The target is tubulin-specific chaperone A from Drosophilinae.

Target sequence: MSRRRIATMSTAEGTSLRNAEGIRKFTNSMDPRLDQLVVYSSVLEHLLQQKRHFEQERDTEQLRLERFRCEGVKDNRIRVQMQVVKKVQSMLPNIVFKLRNEYDKFDRFLHREKGLQNINLSLYDKGLQLLNLCKKNLEQTL

Starting minibinder: SNSSTFSRIMSFFISIFIKLAKEGGMDDDEIEEQLSQAEDEIEEFEDFLDESDDFDLEDIIILAYLVFKDLLYKLDYFIPLKKVNKIVQ

A model of the two together, with the target as the first chain:
Amino acid sequence: MSRRRIATMSTAEGTSLRNAEGIRKFTNSMDPRLDQLVVYSSVLEHLLQQKRHFEQERDTEQLRLERFRCEGVKDNRIRVQMQVVKKVQSMLPNIVFKLRNEYDKFDRFLHREKGLQNINLSLYDKGLQLLNLCKKNLEQTL
Amino acid sequence: SNSSTFSRIMSFFISIFIKLAKEGGMDDDEIEEQLSQAEDEIEEFEDFLDESDDFDLEDIIILAYLVFKDLLYKLDYFIPLKKVNKIVQ
Repeated sequence: MSRRRIATMSTAEGTSLRNAEGIRKFTNSMDPRLDQLVVYSSVLEHLLQQKRHFEQERDTEQLRLERFRCEGVKDNRIRVQMQVVKKVQSMLPNIVFKLRNEYDKFDRFLHREKGLQNINLSLYDKGLQLLNLCKKNLEQTL
Repeated sequence: SNSSTFSRIMSFFISIFIKLAKEGGMDDDEIEEQLSQAEDEIEEFEDFLDESDDFDLEDIIILAYLVFKDLLYKLDYFIPLKKVNKIVQ
């Protein structure tokens, strides 16, 4: 989450990433609401990619543990690999919780700021597409 | 000893974390809070490594990296948020 807040309510509106110049380049406007839309989108994209990455890491490390057991690898190496799997598994609930929270924030933001579609329909629709993608990802999370 | 080697590797990773956290705008209290949260796992791995002399260096490095992985994850989330809060305010 890079380059992107806020008064005392800032975490409700913008877990955020980038410097303001980069945000303005992206939106090509001086409207802070469009800047905030880009920020929410970047946060969700990052968290979604992070979730996918850790899910793949979990699957890879679980297969490695199973391979070690089948090959009769030294017991202490197996025990260390169990800690690797445990660590990656323990990180996923935190990532899911953050993704759900940021999803809820962006969902509320887009419903509150529907007027943004009249200003920049392309960015607004991309935000809605990202919300739907995150919603489906969260519904399919094992 | 294995736990002594682990502690030296952890000290190195913690120094990297502190440098990166300061560059990202974390203050000393925030940094201390994150390191305090890691203390239980560090202690757990020290105890784990003391159960046997049959851990090699790679095992010890892997365990230290697991603690560092948590710290880096928190950094990856925290730094972008703090940077944007500065810009918006």

All structures and binding effects here are computed predictions, not experimental measurements.

Binder Glu58 pairs with target Arg77, Leu63 and Leu66 lie along the target's Val80–Lys87 stretch, and binder Asn85 has no steady partner. Is complex formation predicted to be favoured or disfavoured by E58L+L63I+L66N+N85L?

Neither; the starting design remains the baseline. Leu58 loses the salt bridge, but Ile63 and Asn66 cover the same stretch, and Asn66 hydrogen-bonds to target Gln83's backbone, perhaps compensating.

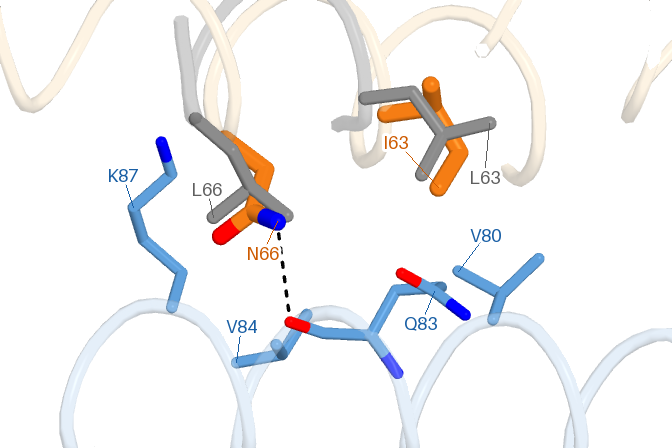
L66N and L63I beside target Val80, Gln83, Val84 and Lys87, with old side chains gray, new ones orange and target residues blue. In every panel, a dashed line is a polar contact in that particular model; the text counts only contacts that most of the models share.

Binder Glu41 pairs with target Lys87, Lys69 meets target Phe54, Glu57 and Met91, and binder Pro80 and Lys83 touch little. Would E41D+K69A+P80N+K83Y be expected to outbind the baseline?

Probably not; they would be even. Asp41 keeps the bridge, Asn80 hydrogen-bonds to target Ser16 and Ser42, and Tyr83 to target Glu21, possibly offsetting the contacts Ala69 loses.

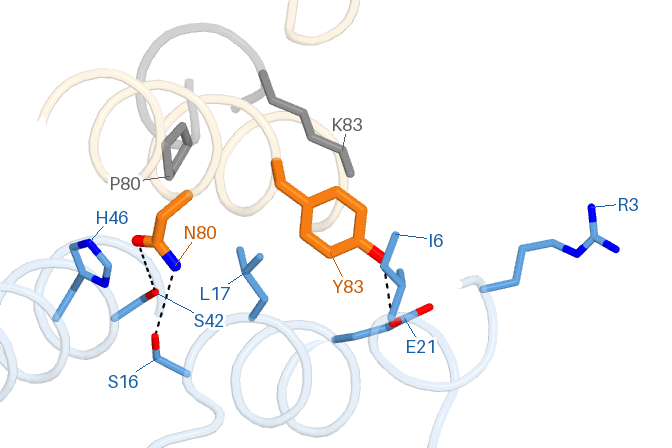
P80N and K83Y near target Ser16, Glu21 and Ser42.

Binder Pro80 grazes target Ser16 and Leu17, while Val88 rests on target Ile6. Is P80K+V88S worth synthesizing for tighter binding?

Probably not; predicted binding is unchanged. Lys80 reaches target Val43 and His46, but Ser88 gives up Ile6, so the effects may cancel.

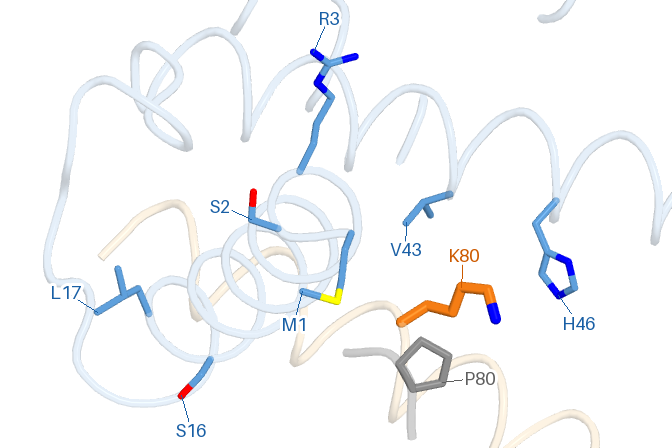
P80K near target Val43 and His46.

Binder Asp54, Asp56 and Glu58 pair with target Lys74 or Arg77, and Phe55 covers target Asn76 and Val80. In what direction, if any, would D54Q+F55S+D56Q+E58D move predicted binding?

Downward. Those salt bridges vanish, and Ser55 hydrogen-bonds to target Asn76 but leaves Val80. Losing charge pairing and nonpolar cover together is the likely cost.

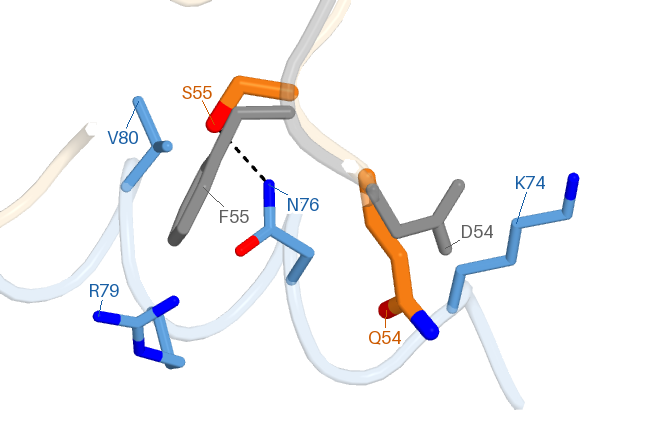
D54Q and F55S beside target Lys74, Asn76 and Val80.

Binder Glu41, Ser52 and Asp54 make polar contacts with target Lys87, Asn76 and Lys74; binder Gln89 is free. Does E41L+S52N+D54P+Q89N strengthen the modelled hold?

No, it weakens. Leu41 still touches Lys87 and Pro54 keeps a backbone bond to Asn76, but neither can pair charges, and Asn52 disengages. These polar losses plausibly explain the drop.

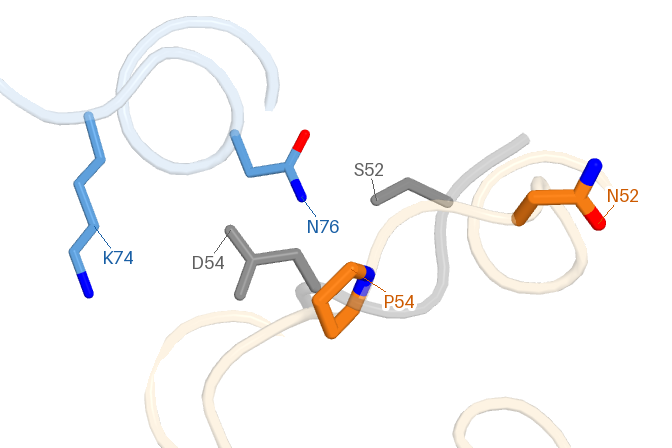
D54P and S52N beside target Lys74 and Asn76.

Binder Pro80 only brushes the target, and binder Lys86 has no steady partner. What is the predicted verdict on P80F+K86G: tighter, looser or the same?

Tighter, and this mutant becomes the baseline. The binder shifts, with Phe80 against target Val43 and His46 and Gly86 unengaged. The ring may cover that patch better than lysine does, though neither mutation is tested alone.

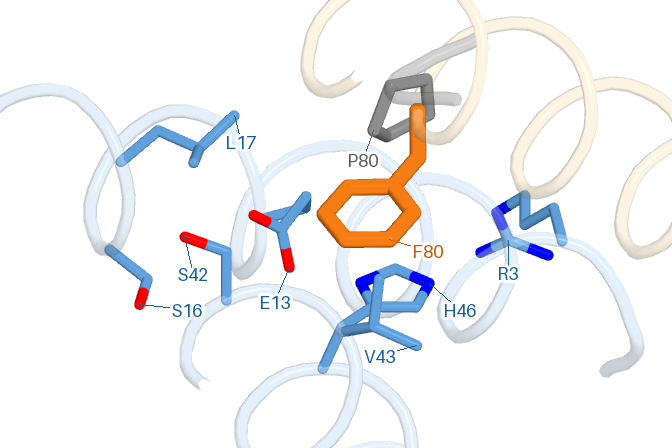
P80F near target Ser42, Val43 and His46.

Binder Phe48 lies against target Arg79 and Gln83, and Ile62 against target Val80. Does F48L+I62L favour or disfavour the computed complex?

Neither. The smaller Leu48 scarcely reaches its partners, while Leu62 adds target Val84, perhaps an even trade.

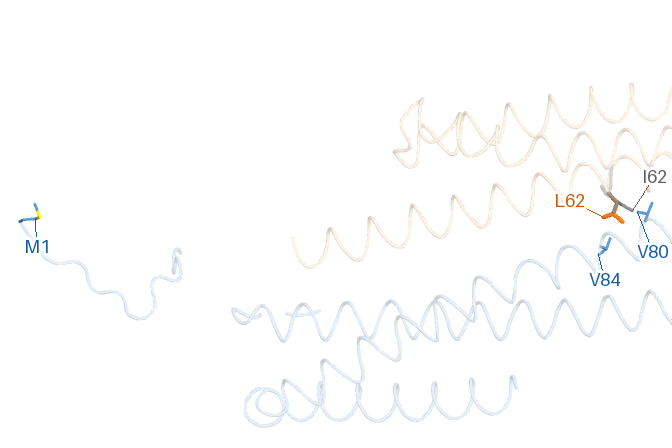
I62L beside target Val80 and Val84.

Binder Glu41 and Glu58 pair with target Lys87 and Arg77; Phe55 covers target Val80, and Phe80 target Val43 and His46. If built, would E41M+F55S+E58M+F80W beat the baseline?

Probably not; it is predicted to fall short. Trp80 keeps the same partners, but the methionines cannot form salt bridges and Ser55 again leaves Val80, making these the likelier causes.

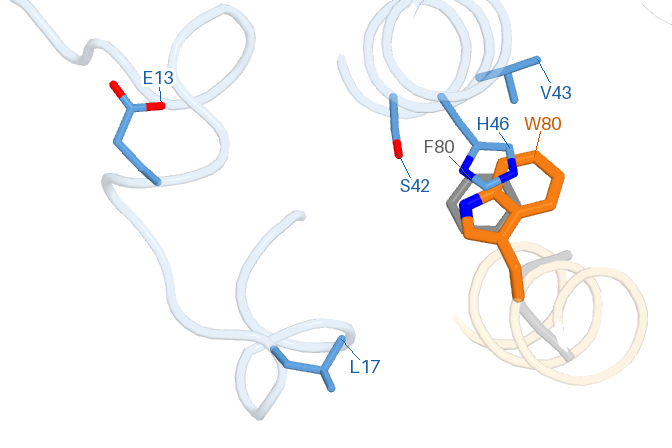
F80W near target Val43 and His46.

Binder Ile62 touches target Val80, while Asp76 skims target His46. Is I62V+D76M worth making for higher affinity?

Probably not; modelled binding looks unchanged. Val62 still meets Val80 and Met76 finds no steady partner, so apparently little is gained or lost.

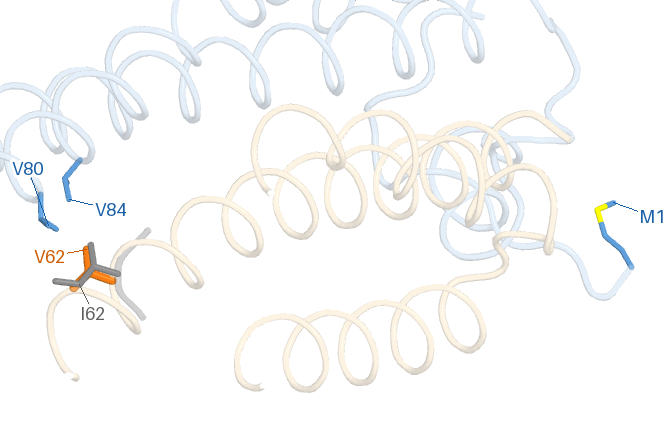
I62V near target Val80 and Val84.

Binder Phe45 touches target Gln83, Lys69 and Asp70 pair with target Glu57 and Lys87, and Asp76 grazes target His46. Which way, if any, would F45Y+K69M+D70E+D76N move predicted binding?

Upward, giving a new baseline. Tyr45 stays on Gln83, Met69 nestles among target Met9, Lys87 and Met91, and Glu70 adds Met91 while keeping its bridge. Binder Asn76 hydrogen-bonds to target Glu13. Fuller packing around the target's methionines may help, but no single mutation can take the credit.

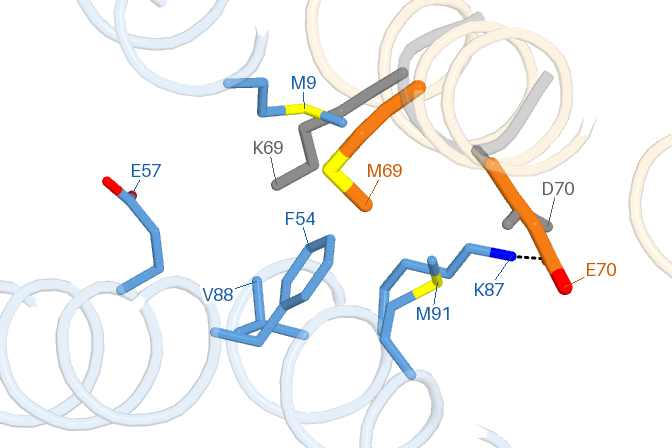
K69M and D70E among target Met9, Glu57, Lys87 and Met91.

Binder Tyr73 sits among target Gln50, Phe54, Met91 and Ile95, and Phe80 covers target Ser42, Val43 and His46. Does Y73H+F80Q strengthen the predicted grip?

No, it stays roughly where it was. His73 keeps its neighbours and hydrogen-bonds to Gln50; Gln80 retains His46 and bonds to Ser42's backbone. Polar contacts may make up for the smaller aromatic surface.

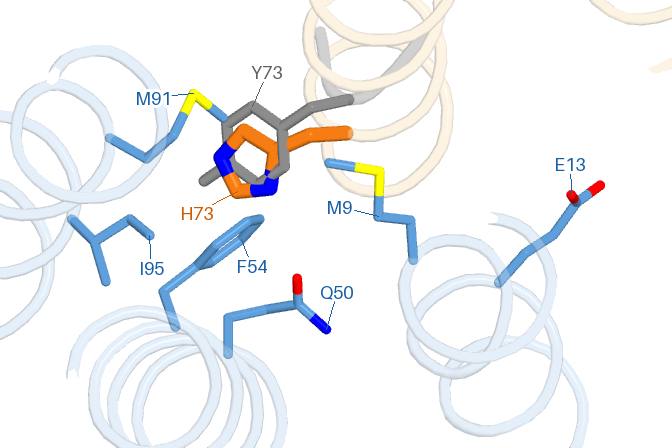
Y73H among target Gln50, Phe54, Met91 and Ile95.

Binder Ser52 hydrogen-bonds to target Asn76, and Ile87 leans on target Arg24 and Val39. Is S52M+I87T computed to bind tighter, looser or the same?

The same. Met52 makes only glancing contact and Thr87 nothing steady, suggesting that both original interactions are dispensable.

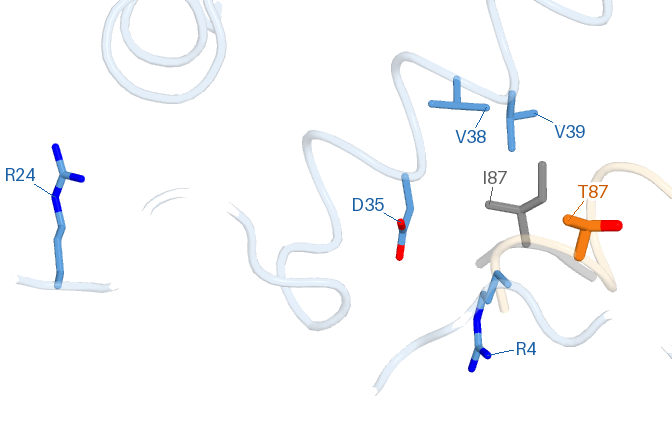
I87T near target Arg24 and Val39.

Binder Phe48 covers target Arg79, Val80 and Gln83, and Leu66 target Val84 and Lys87. Binder Tyr65 and Asn76 meet target Ile6 and Glu13. Is complex formation expected to be favoured or disfavoured by F48Y+Y65F+L66D+N76K?

Strongly disfavoured. Tyr48 bonds to Arg79's backbone but leaves Val80, Phe65 and Lys76 disengage, and Asp66 loses Val84. Binder Met69 also slips off target Lys87 and Met91. Since neutral Asn66 is tolerated earlier, a charge beside nonpolar Val84 is one plausible culprit.

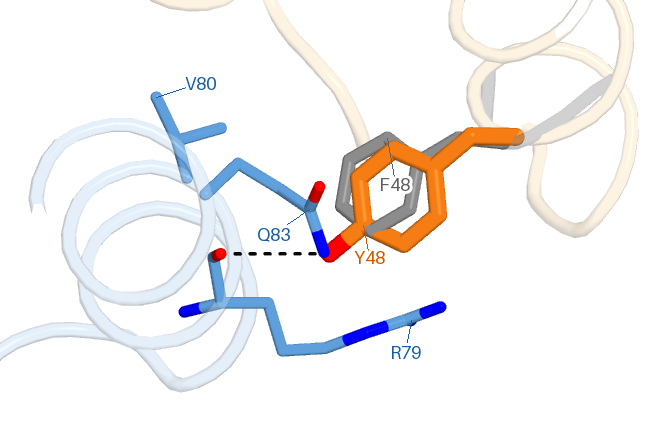
F48Y beside target Arg79, Val80 and Gln83, with the old binder laid onto the new pose.

Binder Tyr45 touches target Gln83, Glu51 and Glu58 pair with target Arg79 and Arg77, and Ile62 meets target Met1 and Val80. Would Y45W+E51Y+E58I+I62F outbind the baseline?

Probably not; computed binding is weaker. Trp45 keeps Gln83, but both bridges disappear and Phe62 hardly meets Val80. Lost charge pairing and an ill-fitting ring could each contribute.

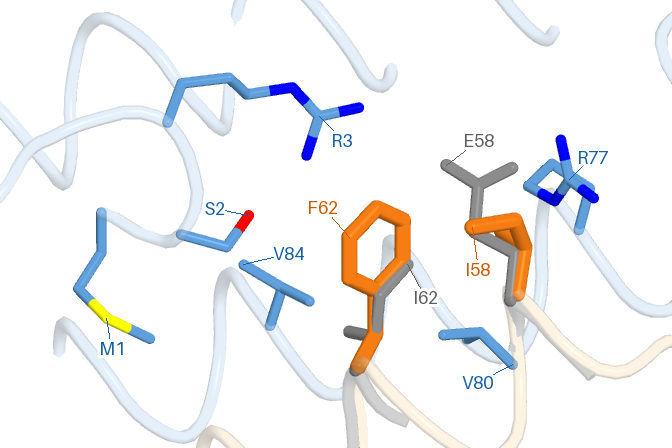
I62F and E58I near target Met1, Arg77 and Val80.

Binder Asp54 has a backbone hydrogen bond with target Asn76, and Leu81 brushes target Val43. Does D54Q+L81K merit synthesis for tighter binding?

Probably not; the prediction is level. Gln54 merely grazes Asn76 and Lys81 has no steady partner. This hints that D54Q is not the main cause of the earlier D54Q+F55S+D56Q+E58D decline.

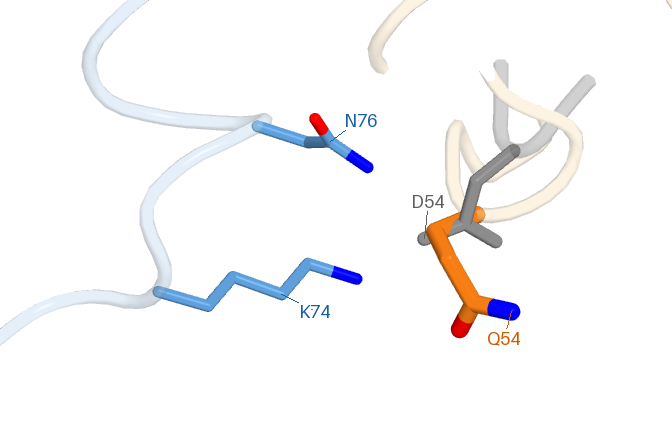
D54Q beside target Lys74 and Asn76.

Binder Glu58 and Asp59 pair with target Arg77, Tyr65 touches target Ile6, and binder Ile61 is free. In what direction, if any, would E58D+D59E+I61Q+Y65S shift modelled binding?

It stays put. Asp58, Gln61 and Ser65 lack steady contacts, but the longer Glu59 bridges to target Lys74 and bonds to Arg77's backbone, which may compensate.

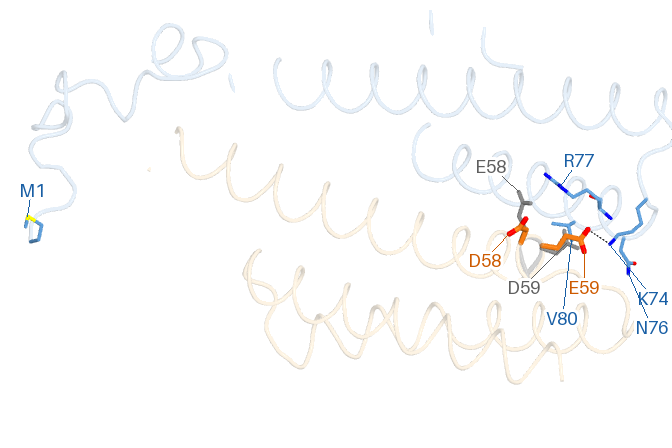
D59E and E58D near target Lys74, Arg77 and Val80.

The best design carries P80F+K86G and F45Y+K69M+D70E+D76N, and is predicted to bind far better than the start, with a confidently modelled interface.

Final sequence: SNSSTFSRIMSFFISIFIKLAKEGGMDDDEIEEQLSQAEDEIEEYEDFLDESDDFDLEDIIILAYLVFMELLYKLNYFIFLKKVNGIVQ

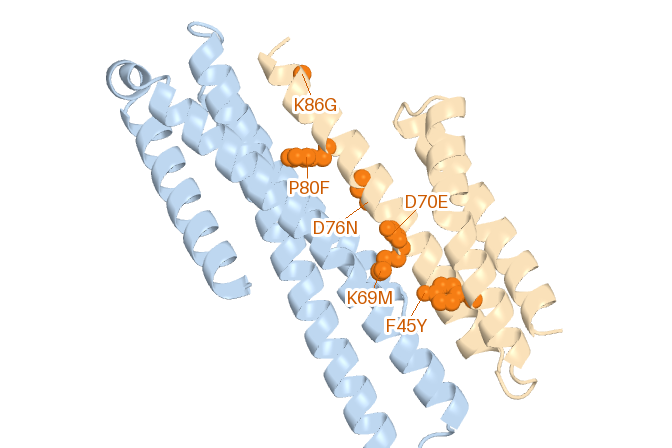
The final complex, with the target pale blue, the binder pale orange and side chains that differ from the start as orange spheres.

The predictions favour a binder that covers the target's nonpolar patches and offers acids to the basic residues nearby. Binder Phe48, Phe55 and aliphatic residues at 62, 63 and 66 cover target Val80 and Val84. Acids at binder 41 and 70 meet target Lys87, at 51 target Arg79, and at 56, 58 and 59 target Arg77.

Further along the binder, the favoured combination has methionine at 69 and a ring at 73 against target Met91, asparagine at 76 by target Glu13, and phenylalanine at 80 on target Val43 and His46, although glutamine also appears tolerated there.

Because mutations come in groups, the warnings are inferences: avoid removing several salt bridges at once, shrinking binder Phe55 to serine, or placing a bulky ring at binder 62 or a negative charge at 66.